# Side-chain changes in a minibinder against a Streptomyces EF-hand protein

A proline marked the target site, lying in a loop of mostly small and nonpolar residues near helices bearing charged side chains. The target was an EF-hand domain-containing protein from Streptomyces, possibly a single domain of it, and the binder was a helical protein of 75 residues.

Target sequence: MSLSDYQQKIADRFHTFDQDGDGAVSVADFEGLAQSVLREYALAPTTPKGKALISAARKFGQDLVALADANGDGEVDQEEFVNAASTRLRNNPEGLTKLVRPWATAVLAVADADGDGQVTVAEWARMLRAMRATPERAQAKAEAIDADGDGTVSVDEVLATIVAFYTTDEPAHEFAAAR

Starting binder: SEELRRAAIKAGEELETSIIQNIVAVENAAAHVASLEDPEEREEARRWYAEVLEEQKQLTARYYERFMELRRRAQ

Predicted structure:
Amino acid sequence: MSLSDYQQKIADRFHTFDQDGDGAVSVADFEGLAQSVLREYALAPTTPKGKALISAARKFGQDLVALADANGDGEVDQEEFVNAASTRLRNNPEGLTKLVRPWATAVLAVADADGDGQVTVAEWARMLRAMRATPERAQAKAEAIDADGDGTVSVDEVLATIVAFYTTDEPAHEFAAAR
Amino acid sequence: SEELRRAAIKAGEELETSIIQNIVAVENAAAHVASLEDPEEREEARRWYAEVLEEQKQLTARYYERFMELRRRAQ
Repeated sequence: MSLSDYQQKIADRFHTFDQDGDGAVSVADFEGLAQSVLREYALAPTTPKGKALISAARKFGQDLVALADANGDGEVDQEEFVNAASTRLRNNPEGLTKLVRPWATAVLAVADADGDGQVTVAEWARMLRAMRATPERAQAKAEAIDADGDGTVSVDEVLATIVAFYTTDEPAHEFAAAR
Repeated sequence: SEELRRAAIKAGEELETSIIQNIVAVENAAAHVASLEDPEEREEARRWYAEVLEEQKQLTARYYERFMELRRRAQ
């Protein structure tokens, strides 16, 4: 079966979520990602930011499974993920925004190293690396998401990038999404 | 070669960043542990930070070895 360019982009993204390589993604994978980020930032899960990140990861994982898990086994395989993205996310930017905003907000709060409410391009590049983005692409992706060139990254800029990734046919390398 | 020298400089910058991040992590861990009033929460946080800071120290050691390897090859 050949995949469209969109479907191949989404399938490639699925493999970034499937950290143990078993062909399936679950709530535990997103919680594990959040725990991995907290370890890299040495930010305990019991801090306010740590609690928020874990809670947002669990919620996102639960919502994704509810959206894509056709057989109800609590896991999403590549075919289910690509199908859900193609049929439920591709033409639903508002729903996608609501799905990911709590996650994006929590991630930016962790990335904000000095807590001043502003996340720099460099801080976002560090977060992209923590979420397993390649180092070579993390800086470029962080620079691309700063649409107004002001040197900072906002929740709305992150959301716009994620929404564009799932709602257009543009190649993956043009997006600086956490996922 | 020039390529190896550039790689060694980049590796040195990565090592320095890792060291600075570890210093900040130690300070933040101490502050967070000190802020906890419940002894059980405090001990759990100490164990978590001990594990995490050791992981970061091992990572910094790998950055150090990478830097030293590249510097040696660039000479």

All structures and binding effects described here were computed, not measured. Each design changed the template, the best binder up to that point, and was compared with it.

## 1. Q21D and E55P

Q21D with E55P was predicted to bind far worse. In binder helix 1, Gln21 had rested against target Arg126, while Glu55 in helix 2 had grazed target Arg39. No reliable pose emerged. Proline may have disrupted helix 2, although aspartate's share was not isolated.

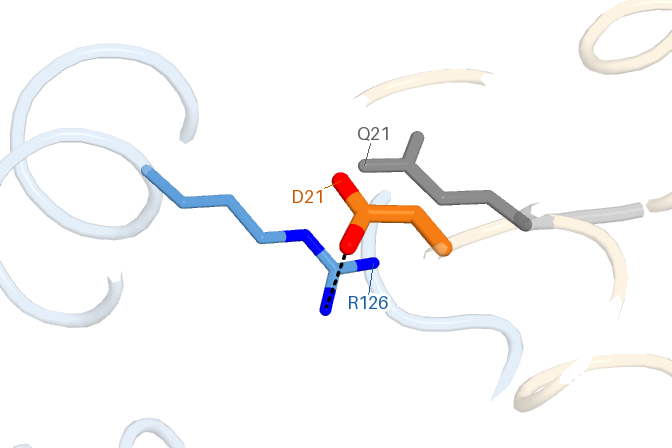
Q21D beside target Arg126, with the old side chain gray, the new one orange and target residues blue. In every panel, a dashed line is a polar contact in that particular model; a bond that most other predictions lack is treated as absent in the text.

## 2. E16R and Q21H

E16R and Q21H scored above the template and were carried forward. Binder His21 lay against target Arg126, as glutamine had, and position 16 in helix 1 made no lasting contact before or after. Histidine can stack against arginine, but the contacts did not explain the gain.

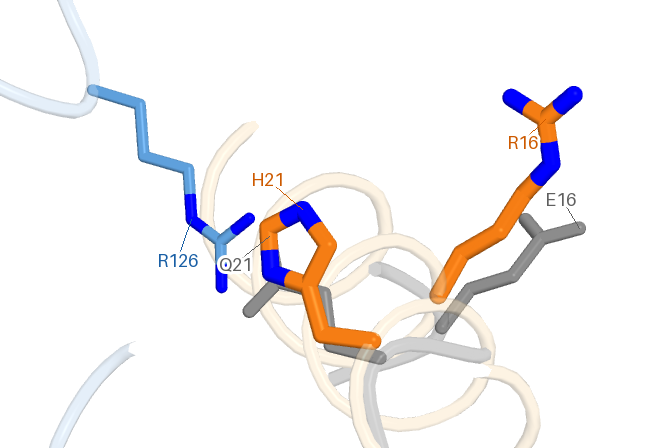
Q21H and E16R, with target Arg126.

## 3. V52A and Q56F

Combining V52A and Q56F in helix 2 was predicted to impair binding. Binder Ala52 kept valine's contact with target Arg39 but lost target Ala42. Phe56 reached that alanine, yet could not replace glutamine's hydrogen bonds to the backbone of target Arg39 and Glu40. New contacts elsewhere evidently did not compensate.

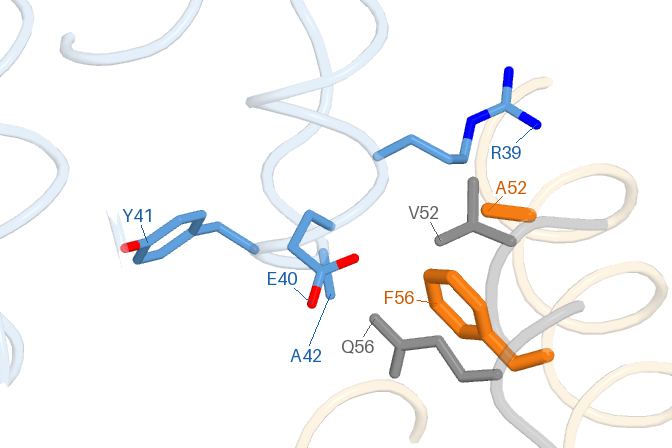
Q56F and V52A, with target Arg39, Glu40 and Ala42.

## 4. W48F and V52W

W48F with V52W was computed to be highly unfavorable. In helix 2, binder Trp48 had covered target Arg39 and the loop from Ala42 to Pro45, with Val52 alongside. Moving the large ring one turn along the helix left no dependable pose.

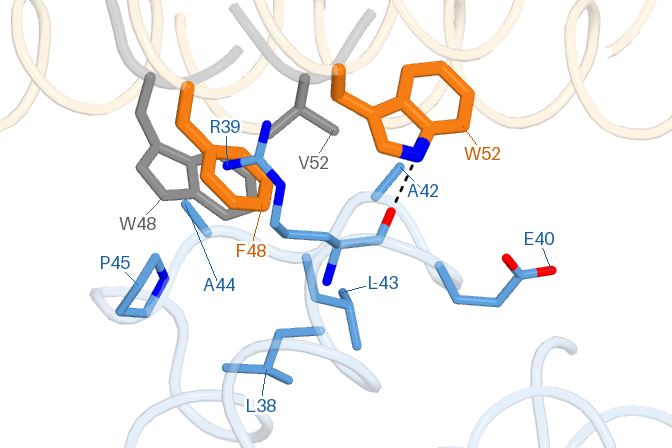
W48F and V52W, with target Arg39 and Ala42 to Pro45.

## 5. W48F and V52L

W48F with V52L scored below the template. Binder Phe48 lost target Ala42, Leu52 kept valine's partners, and the pose shifted. Despite new contacts elsewhere, binder His21 left target Arg126 and Gln56 lost its backbone hydrogen bonds. Alongside Phe48, leucine was thus better tolerated than tryptophan, probably because it was smaller.

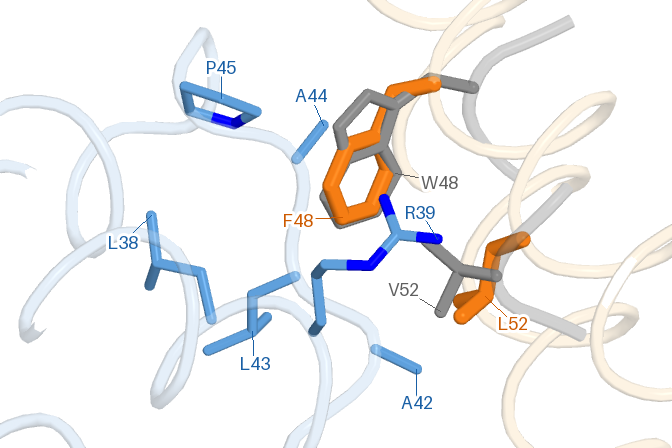
W48F and V52L, with target Arg39 and Ala42 to Pro45.

## 6. L15Y and Q56K

L15Y and Q56K were predicted to improve binding, giving a new template. Binder Lys56 gave up the hydrogen bond to target Arg39 but kept that to the Glu40 backbone, adding a salt bridge with the same glutamate. This pairing plausibly outweighed the nearby positive charge of target Arg126. Position 15 in helix 1 stayed off the interface, though an indirect contribution remained possible.

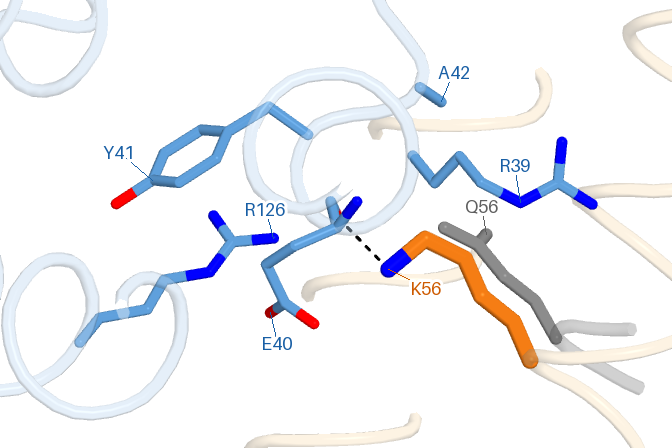
Q56K, with target Arg39, Glu40 and Arg126.

## 7. H21L, A25K, N28Q and E51M

Together, H21L, A25K, N28Q and E51M were predicted to diminish binding sharply. Binder His21 had hydrogen-bonded to target Arg126, Glu51 had paired with target Arg39, and Ala25 and Asn28 had skimmed target Ala42. No pose could be assigned with confidence. Lost polar partners or crowding near the loop could have been responsible.

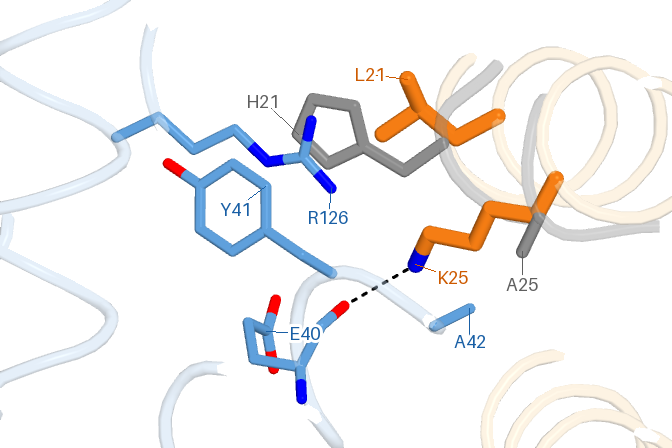
A25K and H21L, with target Ala42 and Arg126.

## 8. V24E, N28L, A31E and H32Y

The helix 1 changes V24E, N28L, A31E and H32Y were predicted to boost binding and entered the template. Binder Glu24 formed a salt bridge with target Arg126, where valine had made no stable contact, and Leu28 settled against target Ala42. Whereas His32 had touched only target Thr47, Tyr32 spanned Ala44, Thr46 and Thr47 and hydrogen-bonded to the Thr46 backbone and side chain.

Binder position 31 remained unengaged, and Tyr49 took over from Val52 at target Ala42. Charge pairing and closer coverage of the loop both offered explanations, but no single change could be credited.

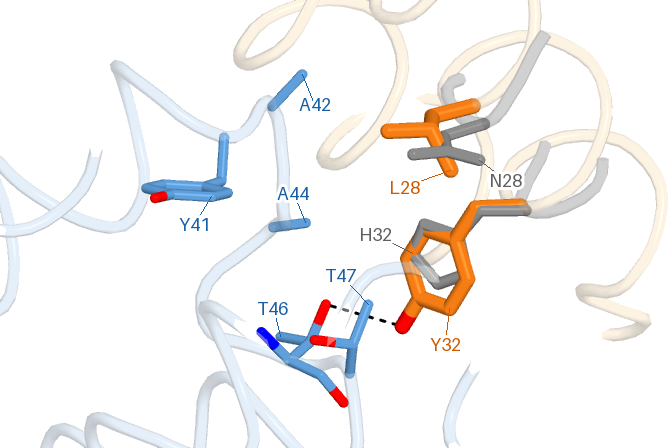
H32Y and N28L, with target Ala42, Ala44, Thr46 and Thr47.

## 9. K10Q and E55T

K10Q and E55T left predicted binding essentially unchanged, and the template stood. Binder position 10 in helix 1 lost a marginal contact with target Glu136, and position 55 lost a salt bridge with target Arg39. Both interactions therefore appeared dispensable.

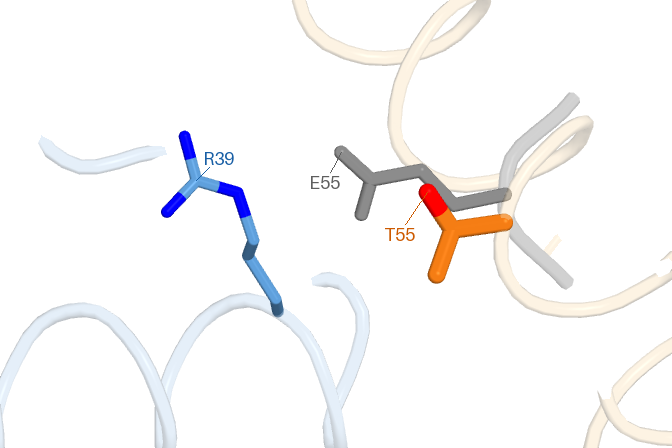
E55T, with target Arg39.

## 10. Y49L and E55W

Y49L with E55W scored far below the template. In helix 2, binder Tyr49 had lain against target Ala42 and Ala44 and hydrogen-bonded to their backbone, which a leucine side chain cannot do. No credible pose remained. The salt bridge from Glu55 had seemed expendable, pointing instead to the lost tyrosine or the bulk of Trp55.

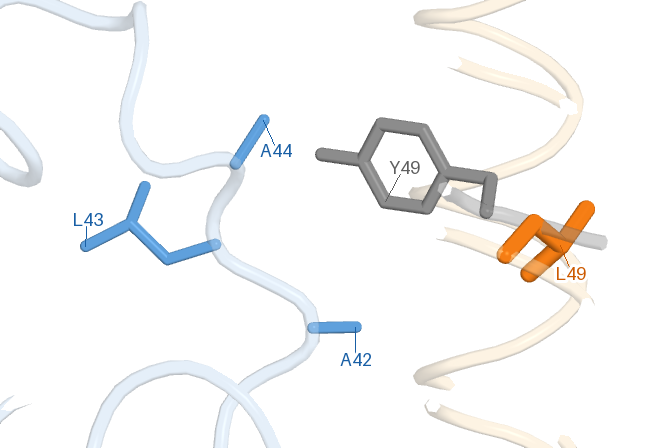
Y49L, with target Ala42, Leu43 and Ala44.

## 11. K10N and W48V

K10N and W48V were predicted to impair binding severely. Binder Trp48 had stretched across target Leu38, Arg39 and Ala42 to Pro45, a surface too broad for valine, and the pose became uncertain. Since glutamine had been tolerated at position 10, losing tryptophan was the likelier cause.

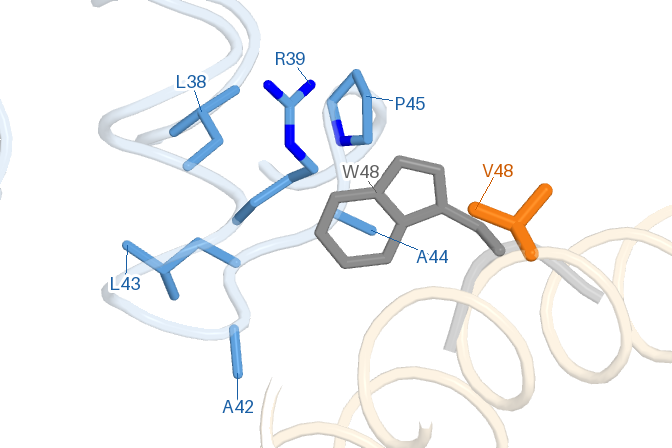
W48V laid onto the template's pose, with target Leu38, Arg39 and Ala42 to Pro45.

## 12. H21R, E24V, Y32H and K56R

The set H21R, E24V, Y32H and K56R was computed to be strongly unfavorable. Binder Arg21 and Arg56 both lay near target Arg126, without Glu24 to offset the likely repulsion. Arg56 also lost lysine's hold on target Glu40, while His32 still touched target Thr46 and Thr47 but lacked tyrosine's hydrogen bonds.

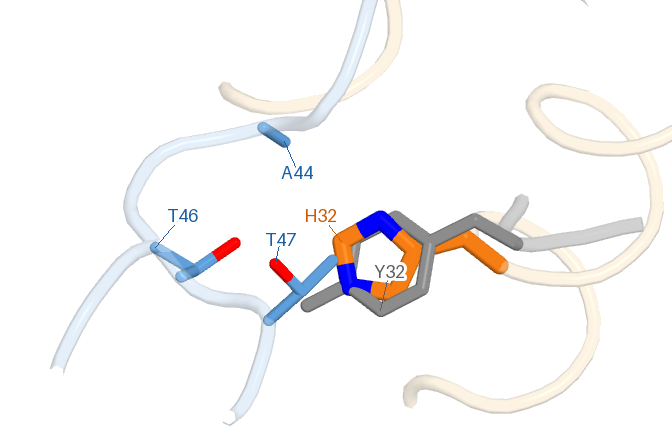
Y32H, with target Ala44, Thr46 and Thr47.

## 13. K10R and A25I

With K10R and A25I, the binder was predicted to bind much worse. Its Arg10 made no lasting contact. Ile25 pressed against target Ala42, which alanine had only brushed, but binder Leu28 lost that residue, and His21 and Glu24 lost target Arg126. The branched side chain may have wedged helix 1 away.

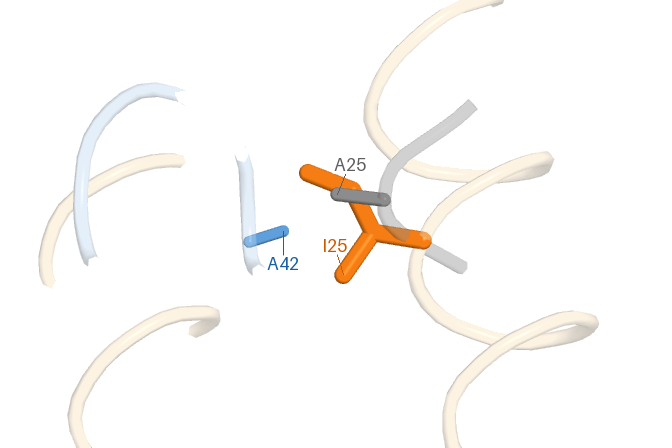
A25I, with target Ala42.

## 14. W48R and Y49D

W48R with Y49D was predicted to diminish binding greatly. Both binder rings that had covered the target loop around Ala42 and Ala44 gave way to charged groups, and no trustworthy pose resulted. Charges were probably ill suited to this largely nonpolar surface.

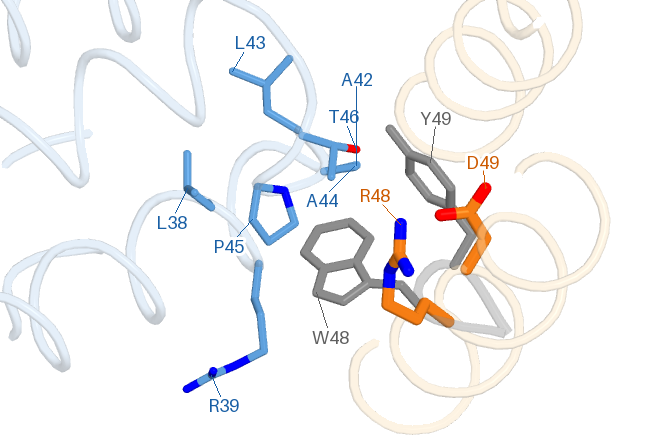
W48R and Y49D laid onto the template's pose, with target Leu38, Arg39 and Ala42 to Thr46.

## 15. E24K and Y32R

E24K and Y32R scored well below the template. Reversing the charge at binder position 24 removed the salt bridge with target Arg126. Arg32 abandoned tyrosine's partners for target Leu43 and the backbone of Tyr41 and Ala42, while binder Leu28 lost its contact. The new hydrogen bonds were apparently a poor substitute.

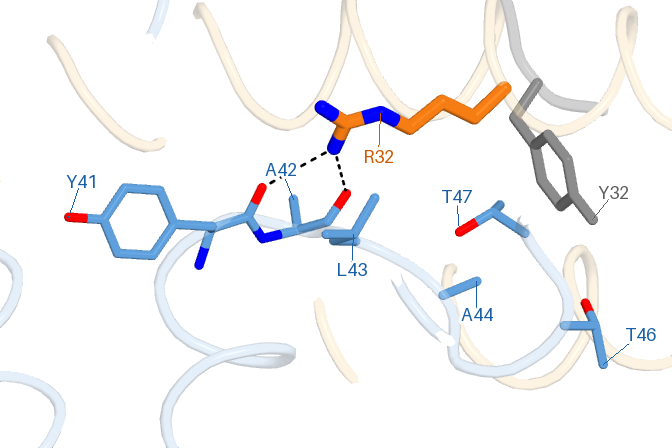
Y32R, with target Tyr41 to Ala44, Thr46 and Thr47.

## 16. A25K and Y32A

A25K with Y32A was predicted to bind far worse. Binder Ala32 retained only a glancing contact with target Thr47, and Lys25 leaned on target Ala42. The pose shifted, and binder His21, Glu24 and Leu28 lost their partners, as they had with Ile25. This again suggested crowding at position 25, although tyrosine's removal could also have contributed.

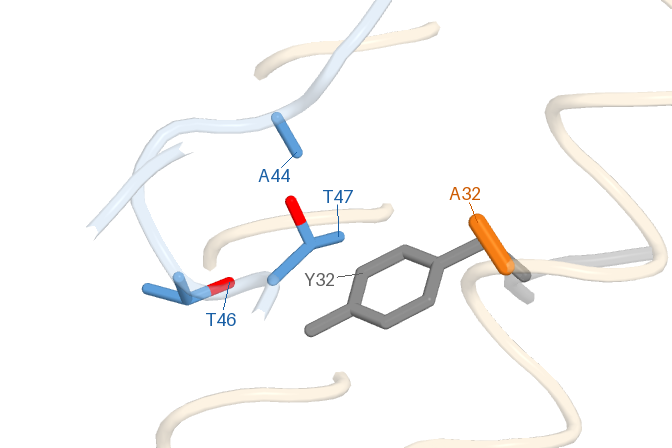
Y32A, with target Ala44, Thr46 and Thr47.

## The best design and the target's preferences

Design 8 was the best overall, with a confidently modelled interface and far better predicted binding than the start. It carried L15Y, E16R, Q21H, V24E, N28L, A31E, H32Y and Q56K.

Final binder: SEELRRAAIKAGEEYRTSIIHNIEAVELAAEYVASLEDPEEREEARRWYAEVLEEKKQLTARYYERFMELRRRAQ

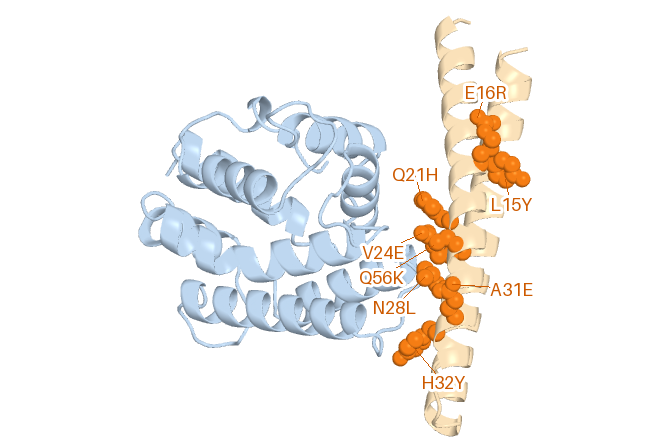
The final complex, with the target pale blue, the binder pale orange and side chains that differ from the start as orange spheres.

The predictions favored aromatic coverage of the target loop from Ala42 to Thr47. On the binder, Trp48 supplied breadth, while Tyr32 and Tyr49 combined ring contacts with hydrogen bonds. Leu28 and Val52 provided moderate nonpolar bulk, and position 25 appeared best left as alanine. Around this core, the favored arrangement placed binder His21 and Glu24 against target Arg126, and binder Lys56 against target Glu40. Binder positions 10 and 55 tolerated modest polar replacements.

Although changes were never tested singly, the predictions argued against replacing the three aromatics, enlarging position 25, placing positive charge at 21 or 24, or introducing tryptophan at 52 or 55 or proline within helix 2.